# Fitting an antibody to a PemK/MazF toxin

How does an antibody cover a surface where nonpolar side chains lie among lysines, arginines and glutamates? Burying the first kind is favorable, but burying a charge costs hydration unless a partner compensates. That is the problem posed by this type II toxin-antitoxin system PemK/MazF family toxin.

The target: MKRIEQGDIYLVNFGRKYNSEIGKIRPAVIVQHDMLNRTLPHVRYKGVLVVPLTTDDVITEYKITVSKRENLHKDSFIIANWICTIDYTHILFEKGRLTKLRAQEIEELKKRICALM

The starting antibody Fv: VH: DVQLQESGPSLVKPSQTLSLTCSVTGDSISSNAVSWIRKFPGNRLEYMGFVFDEEVIVYNPSLKSRISITRDTSKNQYYLDLNSVTTEDTATYYCANFSEEYWGQGTLVTVSA VL: DIVLTQSPATLSVTPGNSVSLSCRASQSVDNVLHWYQQKSHESPRLLIKYASTLLSGIPSRFSGSGSGTDFTLSINSVETEDFGMYFCQQTETVVNTFGGGTKLEIK

Structure prediction before any mutation:
């Protein structure tokens, strides 16, 4: 079973949606703690907390900028309240790990997610 | 069901730019992404690059200074440009969809004076 | 780069016999390794994804096994339509690599 780590960015299949987003595939960041990631081989239901990236510069206080970098051609944004759970099998490992958030970016994301509660 | 078709010149002179088009028809999910792969004489396959939308672009480091992959969303077409070609770039060029289950027929490009 | 070494380079077989083709990776690719068949004048055809998952429409005489660095494609009772080139591909890294291929030929 392929290991994932907090801050990893993969392409993720978010499943079928009503509109043109049916079978929508997006870059997404793994946000859950690595303790949870290490337990995935041993649990029955393999839910993974992720947040999709967007290139749409949405105006919100919950936005984190991910500057362009290797494999991300444009500046991207993480909108913290777009957090969701996907099945581990929806992570598209066949396209490789695109990149990983910097530690500072992970800390900022955690603060924004906690601020929603 | 996805269909891909490569098109472009079959003969390019050294130092010129090799330009190919991949036209994609079929299921819309597969149209968001294309990979370019080439097969050299002697059956060696080389992954050239991958584009997903306009936000994820991967280039083979050996080609990074010479390669450009772009798309025209209105035409569902993807473009490969390879600059400053040499005879070593003679190969059959393929485009493939996101899952790489569907490949074009391939187009042979010969680089010769 | 992750180097994939396929062996043997050529495998001669009488139809009806079973064969195994080897692919070895220079470092672990977990199970993110795929197998293709390419016949003369055709495009590569994906047979197996993720080491062992047979694609729809591929005959059940094909199977794949392995993980980490050592992978095997098996063909149980080779048929005449099976002759051609076989390639492994790793996609564990964003820049994929292919093996050098094994030619399966009639003998």
């Amino acid at each position: 079973m392929k290991r994932i780590e907090q801050g990893d960015i993969y392409l993720v299949n978010f499943g079928r949606k009503y509109n043109s987003e049916i079978g929508k595939i997006r870059p997404a960041v793994i946000v859950q703690h690595d303790m949870l990631n290490r337990t995935l081989p041993h649990v029955r239901y393999k839910g993974v907390l992720v947040v999709p990236l967007t290139t749409d510069d949405v105006i919100t206080e919950y936005k984190i900028t991910v500057s362009k970098r290797e494999n991300l051609h444009k500046d991207s944004f993480i909108i913290a309240n777009w957090i969701c759970t996907i099945d581990y099998t929806h992570i598209l490992f066949e396209k490789g790990r695109l990149t990983k958030l910097r530690a500072q970016e992970i800390e900022e994301l955690k603060k924004r997610i906690c601020a929603l509660m | 069901d996805v269909q891909l078709q490569e098109s472009g010149p079959s003969l390019v002179k050294p130092s010129q730019t090799l330009s190919l088009t991949c036209s994609v028809t079929g299921d819309s999910i597969s149209s968001n992404a294309v990979s370019w792969i080439r097969k050299f004489p002697g059956n060696r396959l080389e992954y050239m690059g991958f584009v997903f939308d306009e936000e994820v672009i991967v280039y083979n480091p050996s080609l990074k200074s010479r390669i450009s992959i772009t798309r025209d969303t209105s035409k569902n077409q993807y473009y490969l440009d390879l600059n400053s070609v040499t005879t070593e770039d003679t190969a059959t060029y393929y485009c493939a969809n996101f899952s790489e289950e569907y490949w074009g027929q391939g187009t042979l490009v010969t680089v010769s004076a | 780069d992750i180097v994939l070494t396929q062996s043997p380079a050529t495998l001669s077989v009488t139809p009806g016999n079973s064969v195994s083709l080897s692919c070895r990776a220079s470092q672990s690719v977990d199970n993110v390794l795929h197998w293709y068949q390419q016949k003369s004048h055709e495009s590569p055809r994906l047979l197996i994804k993720y080491a062992s998952t047979l694609l729809s429409g591929i005959p059940s005489r094909f199977s794949g096994s392995g993980s980490g660095t050592d992978f095997t494609l098996s063909i149980n009772s080779v048929e005449t339509e099976d002759f051609g080139m076989y390639f492994c591909q790793q996609t564990e890294t964003v820049v994929n690599t292919f093996g050098g291929g094994t030619k399966l030929e009639i003998k």

Every structure here is predicted, and each effect reflects a computed assessment of the interface, not a measurement. Numbering is sequential along each chain. Antibody residues carry HC (heavy chain) or LC (light chain); bare residue names belong to the target. Each step is compared with the parent, the best design so far.

## CDR-H2 and the E94–K95 segment

What follows from HC F to I at position 52 and E to S at 54, with LC T to Q at 91? The design underperforms badly in silico. HC I52 still touches L11 and I25, but HC S54 gives up the K74 salt bridge, and LC Q91 trades a hydrogen bond to E94's backbone for one to G96.

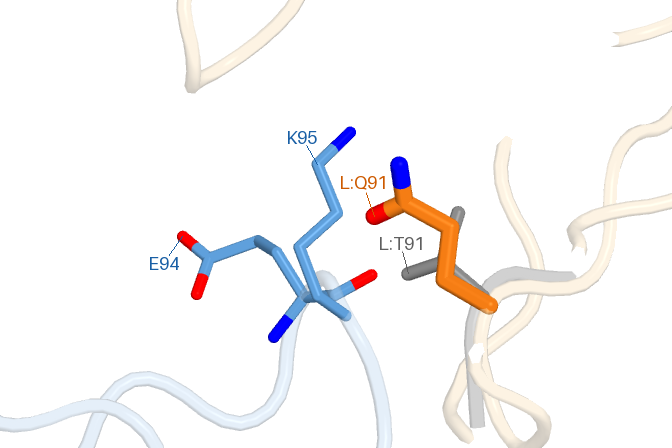
LC T to Q at position 91 near E94 and K95, with the old side chain gray, the new orange and target residues blue. These views use one predicted model apiece and draw its polar contacts as dashes; some don't hold up in repeat predictions, and the text doesn't count them.

How about HC E to D at position 55, F to Q at 98 and E to Q at 100, with LC Y to F at 50? This, too, greatly underperforms. Shorter HC D55 keeps the R26 salt bridge but leaves P27, and polar HC Q98 leaves L11 and I25. Salt bridges to K95 and E94 also disappear.

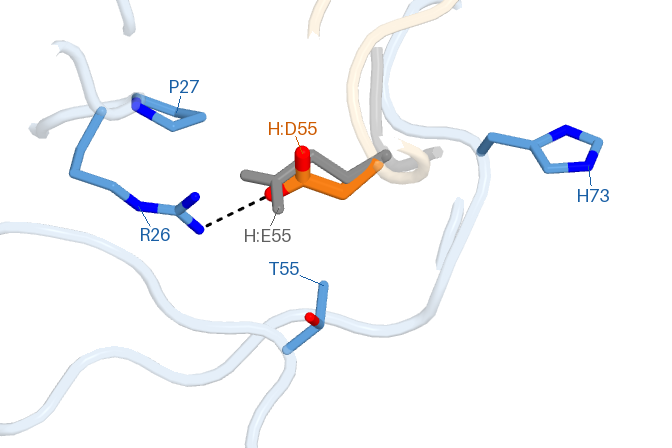
HC E to D at position 55, beside R26, P27 and H73.

Suppose we take HC V to I at position 58 and F to R at 98, with LC T to V at 91 and V to T at 94? It underperforms by a wide margin. HC R98 pairs with E94 but loses the phenylalanine's contacts with L11 and K95. A charge may sit poorly among these nonpolar neighbors.

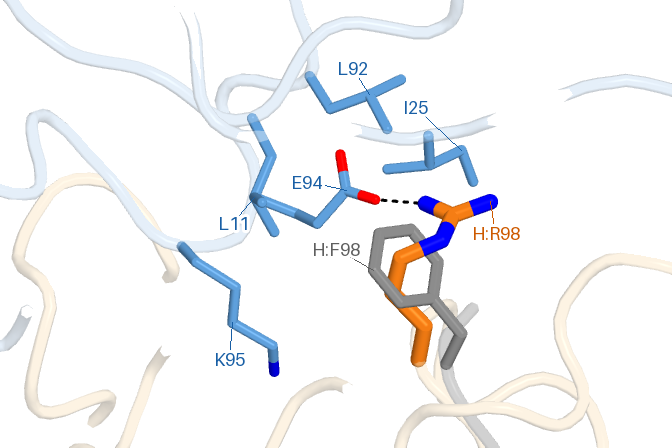
HC F to R at position 98, among L11, I25, E94 and K95.

And HC E to V at position 55, with LC D to Y at 30 and T to V at 91? This outperforms in silico and becomes the parent. HC V55 surrenders the R26 salt bridge, packs against L72 and keeps its backbone bond to H73. LC Y30 rests against K2 without pairing charges, and LC V91 retains only packing on E94. Perhaps the lost polar contacts scarcely repaid their dehydration.

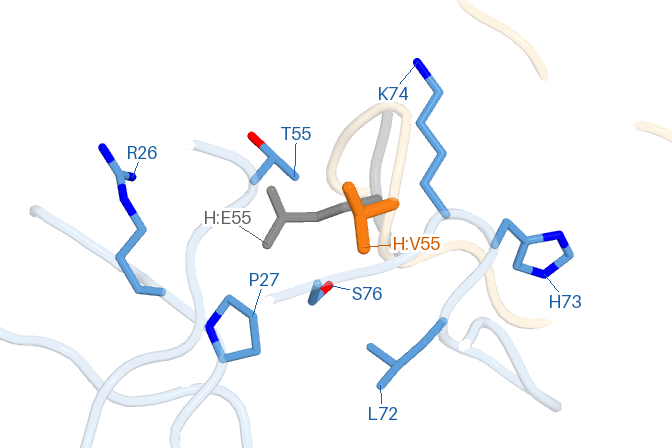
HC E to V at position 55, near R26, L72 and H73.

## The nonpolar patch around L11

What of HC E to D at position 54 and F to L at 98, with LC Y to D at 30 and V to L at 32? The result is about level, so the parent stays. HC L98 retains K95 but leaves L11, I25 and L92, while LC D30 scarcely reaches K2. A new salt bridge from HC D54 to K74 may compensate.

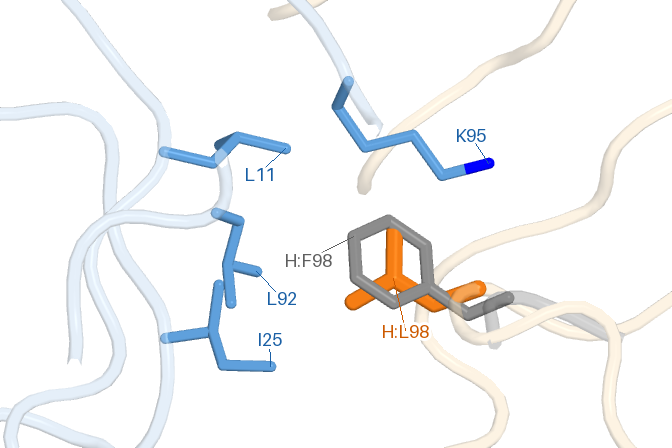
HC F to L at position 98, with L11, I25, L92 and K95.

Now, HC I to Y at position 57, with LC N to I at 31, Y to M at 50 and V to M at 91? The combination underperforms. HC Y57 holds H73 as before and LC I31 reaches M1, but E94 loses its hydrogen bonds from LC Y50 and its salt bridge from LC K49.

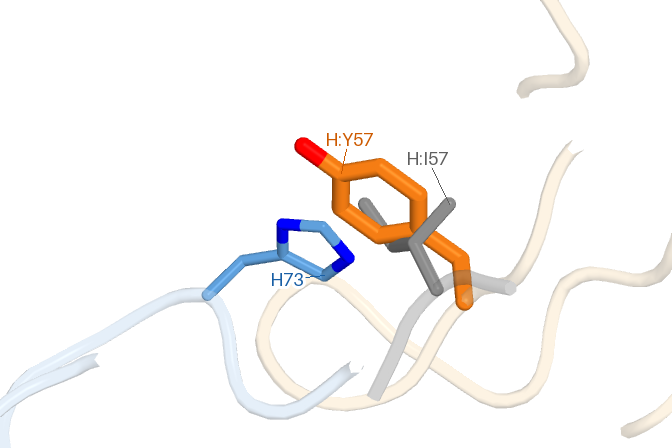
HC I to Y at position 57, beside H73.

Where do HC F to Y at position 50, V to A at 56 and Y to F at 59, with LC N to S at 31, leave us? With a design that underperforms. HC Y50 adds a hydrogen bond to K95's backbone, but little HC A56 touches only L98, abandoning L11 and P27 and possibly leaving a gap.

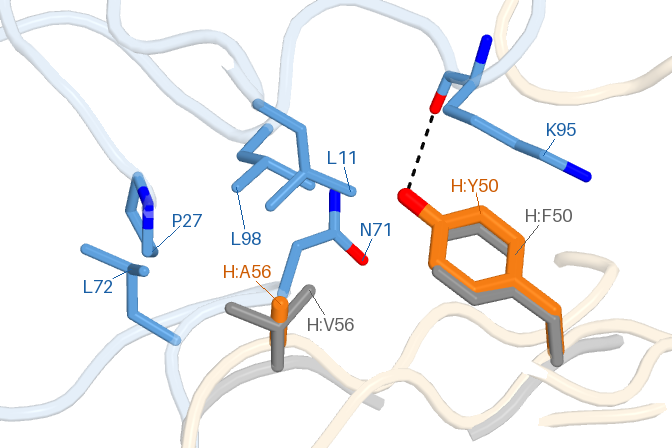
HC V to A at position 56 and F to Y at 50, near L11, P27, K95 and L98.

What about HC S to M at position 30 and V to L at 56? The pair underperforms heavily. HC M30 finds no steady partner, while HC L56 exchanges P27 for N71 and L72. HC F98 loses its backbone bond to K95, suggesting that the extra bulk disturbs the fit.

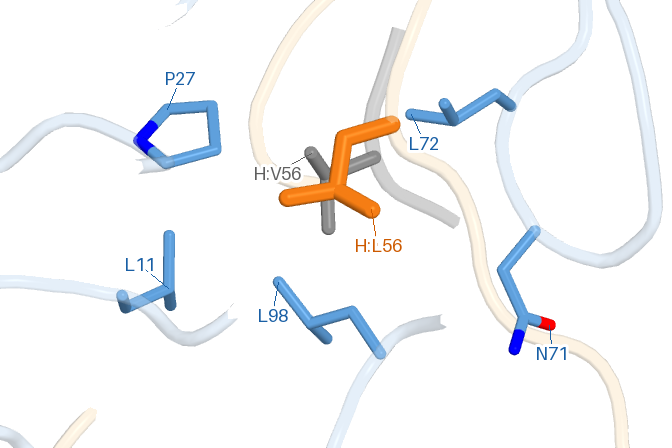
HC V to L at position 56, among L11, P27, N71 and L72.

How do HC S to A at position 30, F to L at 50 and V to Y at 55 fare with LC Y to V at 30? They severely underperform in silico. The replaced residues had contacted L11, K95, L72 and K2, but no reliable arrangement emerges to show what happens instead.

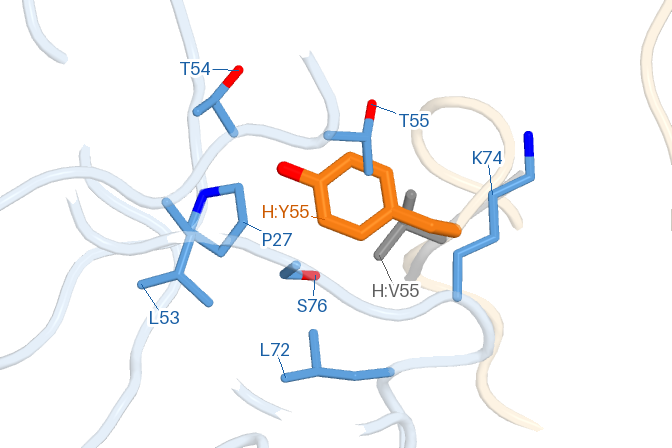
HC V to Y at position 55, near P27, L72 and K74.

What does HC F to Y at both positions 52 and 98 do? It underperforms by far, although only hydroxyls are added. HC Y52 hydrogen-bonds to I25's backbone, but HC Y98 no longer packs against L11 or K95. One or both hydroxyls may be awkward to bury.

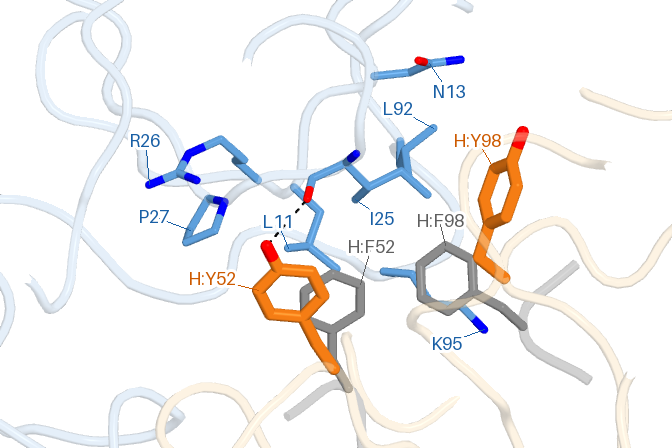
HC F to Y at positions 52 and 98, around L11, I25 and K95.

## The light chain and E94

Does HC S to T at position 30, with LC Y to M at 50, matter? Hardly: it roughly matches the parent and is not kept. Neither new residue has a steady contact, and E94 loses its bonds from LC Y50 and LC K49. Their loss alone therefore seems unlikely to explain the earlier setbacks.

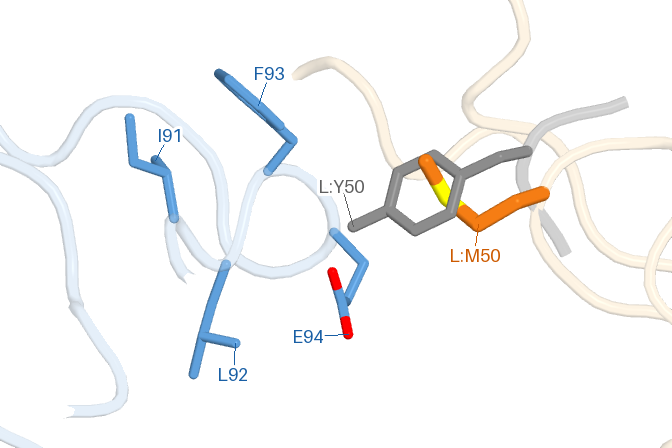
LC Y to M at position 50, near F93 and E94.

What comes of HC S to T at position 35, F to L at 50 and F to Y at 98, with LC Y to W at 50? The design underperforms drastically. All three HC positions had engaged K95, but the predicted complex is too uncertain to locate the damage.

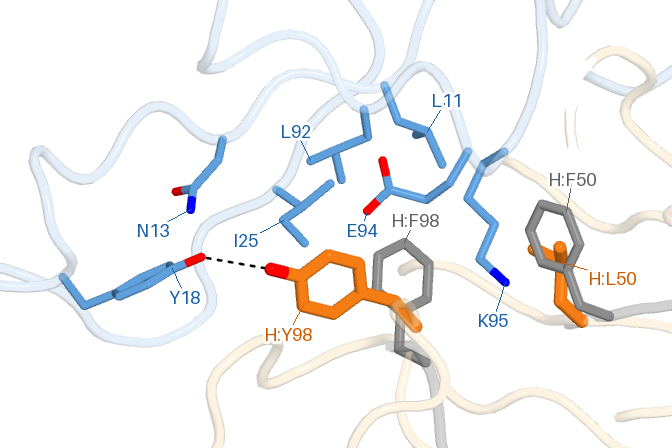
HC F to L at position 50 and F to Y at 98, near L11, I25 and K95.

And LC V to T at position 94 with N to H at 96? This pair outperforms the parent and replaces it. LC T94 stays against G96 and swaps R97 for L98. Where the asparagine only grazed E94, LC H96 hydrogen-bonds to its backbone, a plausible but unisolated source of the gain.

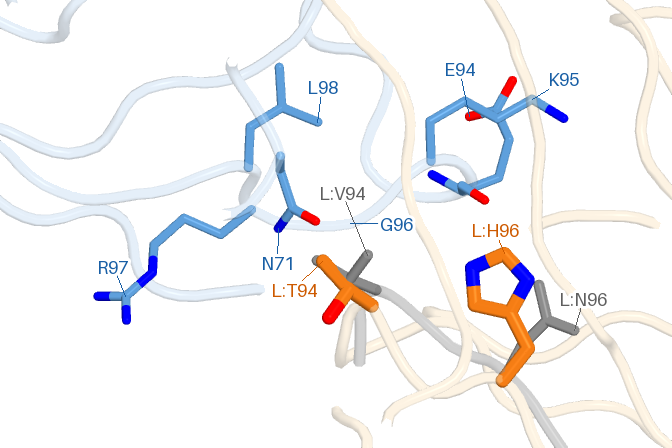
LC V to T at position 94 and N to H at 96, along E94, G96 and L98.

What happens with LC Y to D at position 30 and Y to F at 50? In silico it is a near tie, and the parent remains. LC D30 forms salt bridges with K2 and R3, while LC F50, lacking the hydroxyl, exchanges bonds to E94 for packing on F93. Gains and losses may cancel.

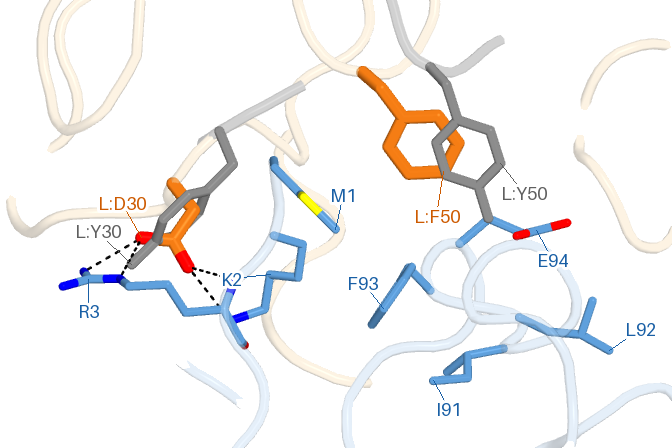
LC Y to D at position 30 and Y to F at 50, near K2, R3, F93 and E94.

## From K74 across to K2

What if HC takes E to D at position 54, V to I at 58 and F to R at 98? It greatly underperforms. Salt bridges form with K74 and E94, yet HC R98 again gives up packing on L11 and K95, reinforcing the suspicion that arginine is unsuitable there.

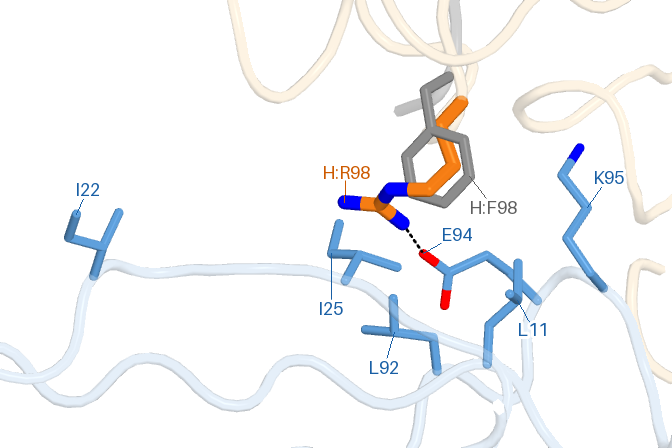
HC F to R at position 98, with L11, L92, E94 and K95.

How about HC F to T at position 50, with LC Y to F at 30 and V to I at 32? These substitutions underperform sharply. Small HC T50 reaches neither L11 nor K95, LC F30 leaves K2 and R3, and LC I32 only brushes F93. Packing recedes at all three positions.

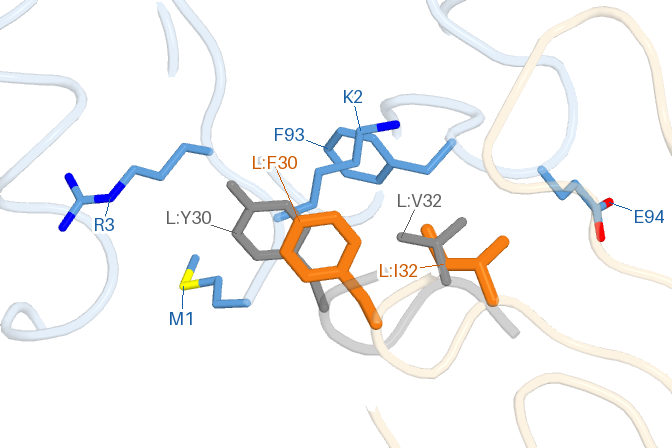
LC Y to F at position 30 and V to I at 32, near K2, R3 and F93.

Suppose we combine HC E to D at position 54 and V to I at 58 with LC V to L at 32 and E to H at 92? The set outperforms in silico, giving a new parent. HC D54 adds the K74 salt bridge, while HC I58 and LC L32 maintain packing on N71 and F93. LC H92 replaces a salt bridge to K2 with a hydrogen bond. Only the histidine is previously untried, but it is never tested alone.

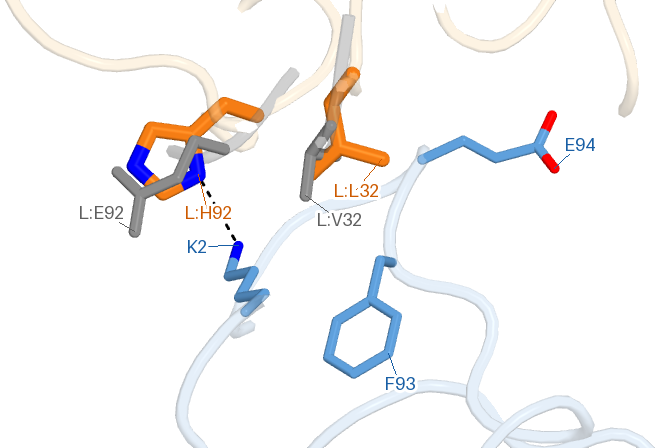
LC E to H at position 92 and V to L at 32, beside K2 and F93.

What results from HC I to S at position 29, F to L at 98 and S to T at 99, with LC Y to D at 30? This step underperforms by a large margin. HC L98 packs only against I25, and LC D30 nearly loses M1 and K2. Both substitutions were tolerated earlier, so their context evidently matters.

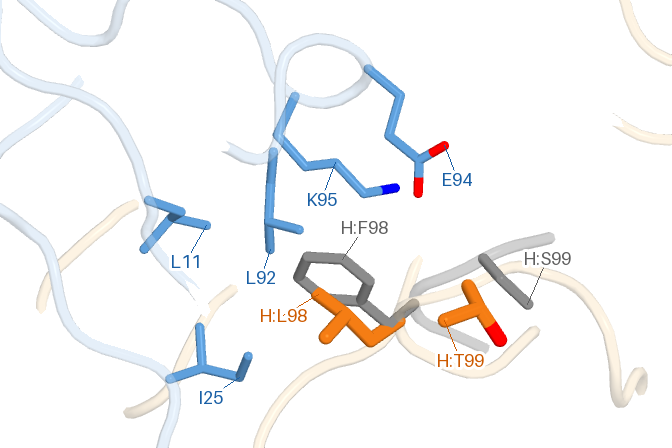
HC F to L at position 98 and S to T at 99, near I25, E94 and K95.

## The whole interface

The best design carries HC D54, V55 and I58, with LC Y30, L32, V91, H92, T94 and H96. It far outperforms the start in silico, and its interface is confidently predicted.

Its sequence: VH: DVQLQESGPSLVKPSQTLSLTCSVTGDSISSNAVSWIRKFPGNRLEYMGFVFDDVVIIYNPSLKSRISITRDTSKNQYYLDLNSVTTEDTATYYCANFSEEYWGQGTLVTVSA VL: DIVLTQSPATLSVTPGNSVSLSCRASQSVYNLLHWYQQKSHESPRLLIKYASTLLSGIPSRFSGSGSGTDFTLSINSVETEDFGMYFCQQVHTTVHTFGGGTKLEIK

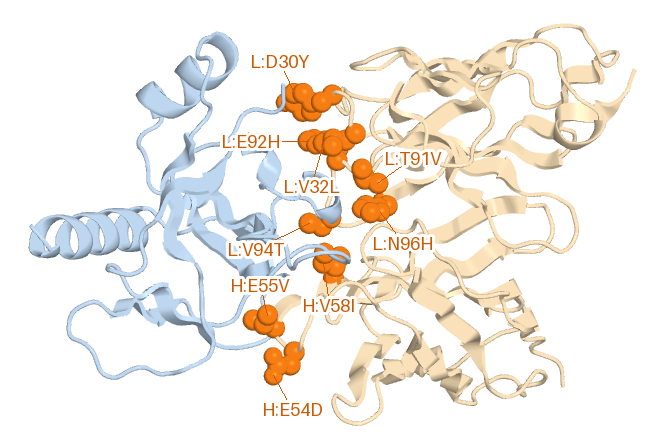
The final complex, with the target pale blue, the antibody pale orange and side chains that differ from the start as orange spheres.

So what does this target want? The predictions favor phenylalanines at HC 50, 52 and 98, covering L11, I25, L92 and K95, with valines at HC 55 and 56. Around them, they favor acids at HC 54 and 100 facing K74 and K95, nonpolar side chains at HC 58 and LC 32 and 91, and histidines at LC 92 and 96 bonding to K2 and E94's backbone. LC 30 and 50 appear more forgiving.

Because the substitutions come in groups, individual preferences remain inferences. Still, the predictions argue against shrinking HC 50, resizing HC 56, or putting polar or charged groups at HC 98, even to gain a salt bridge.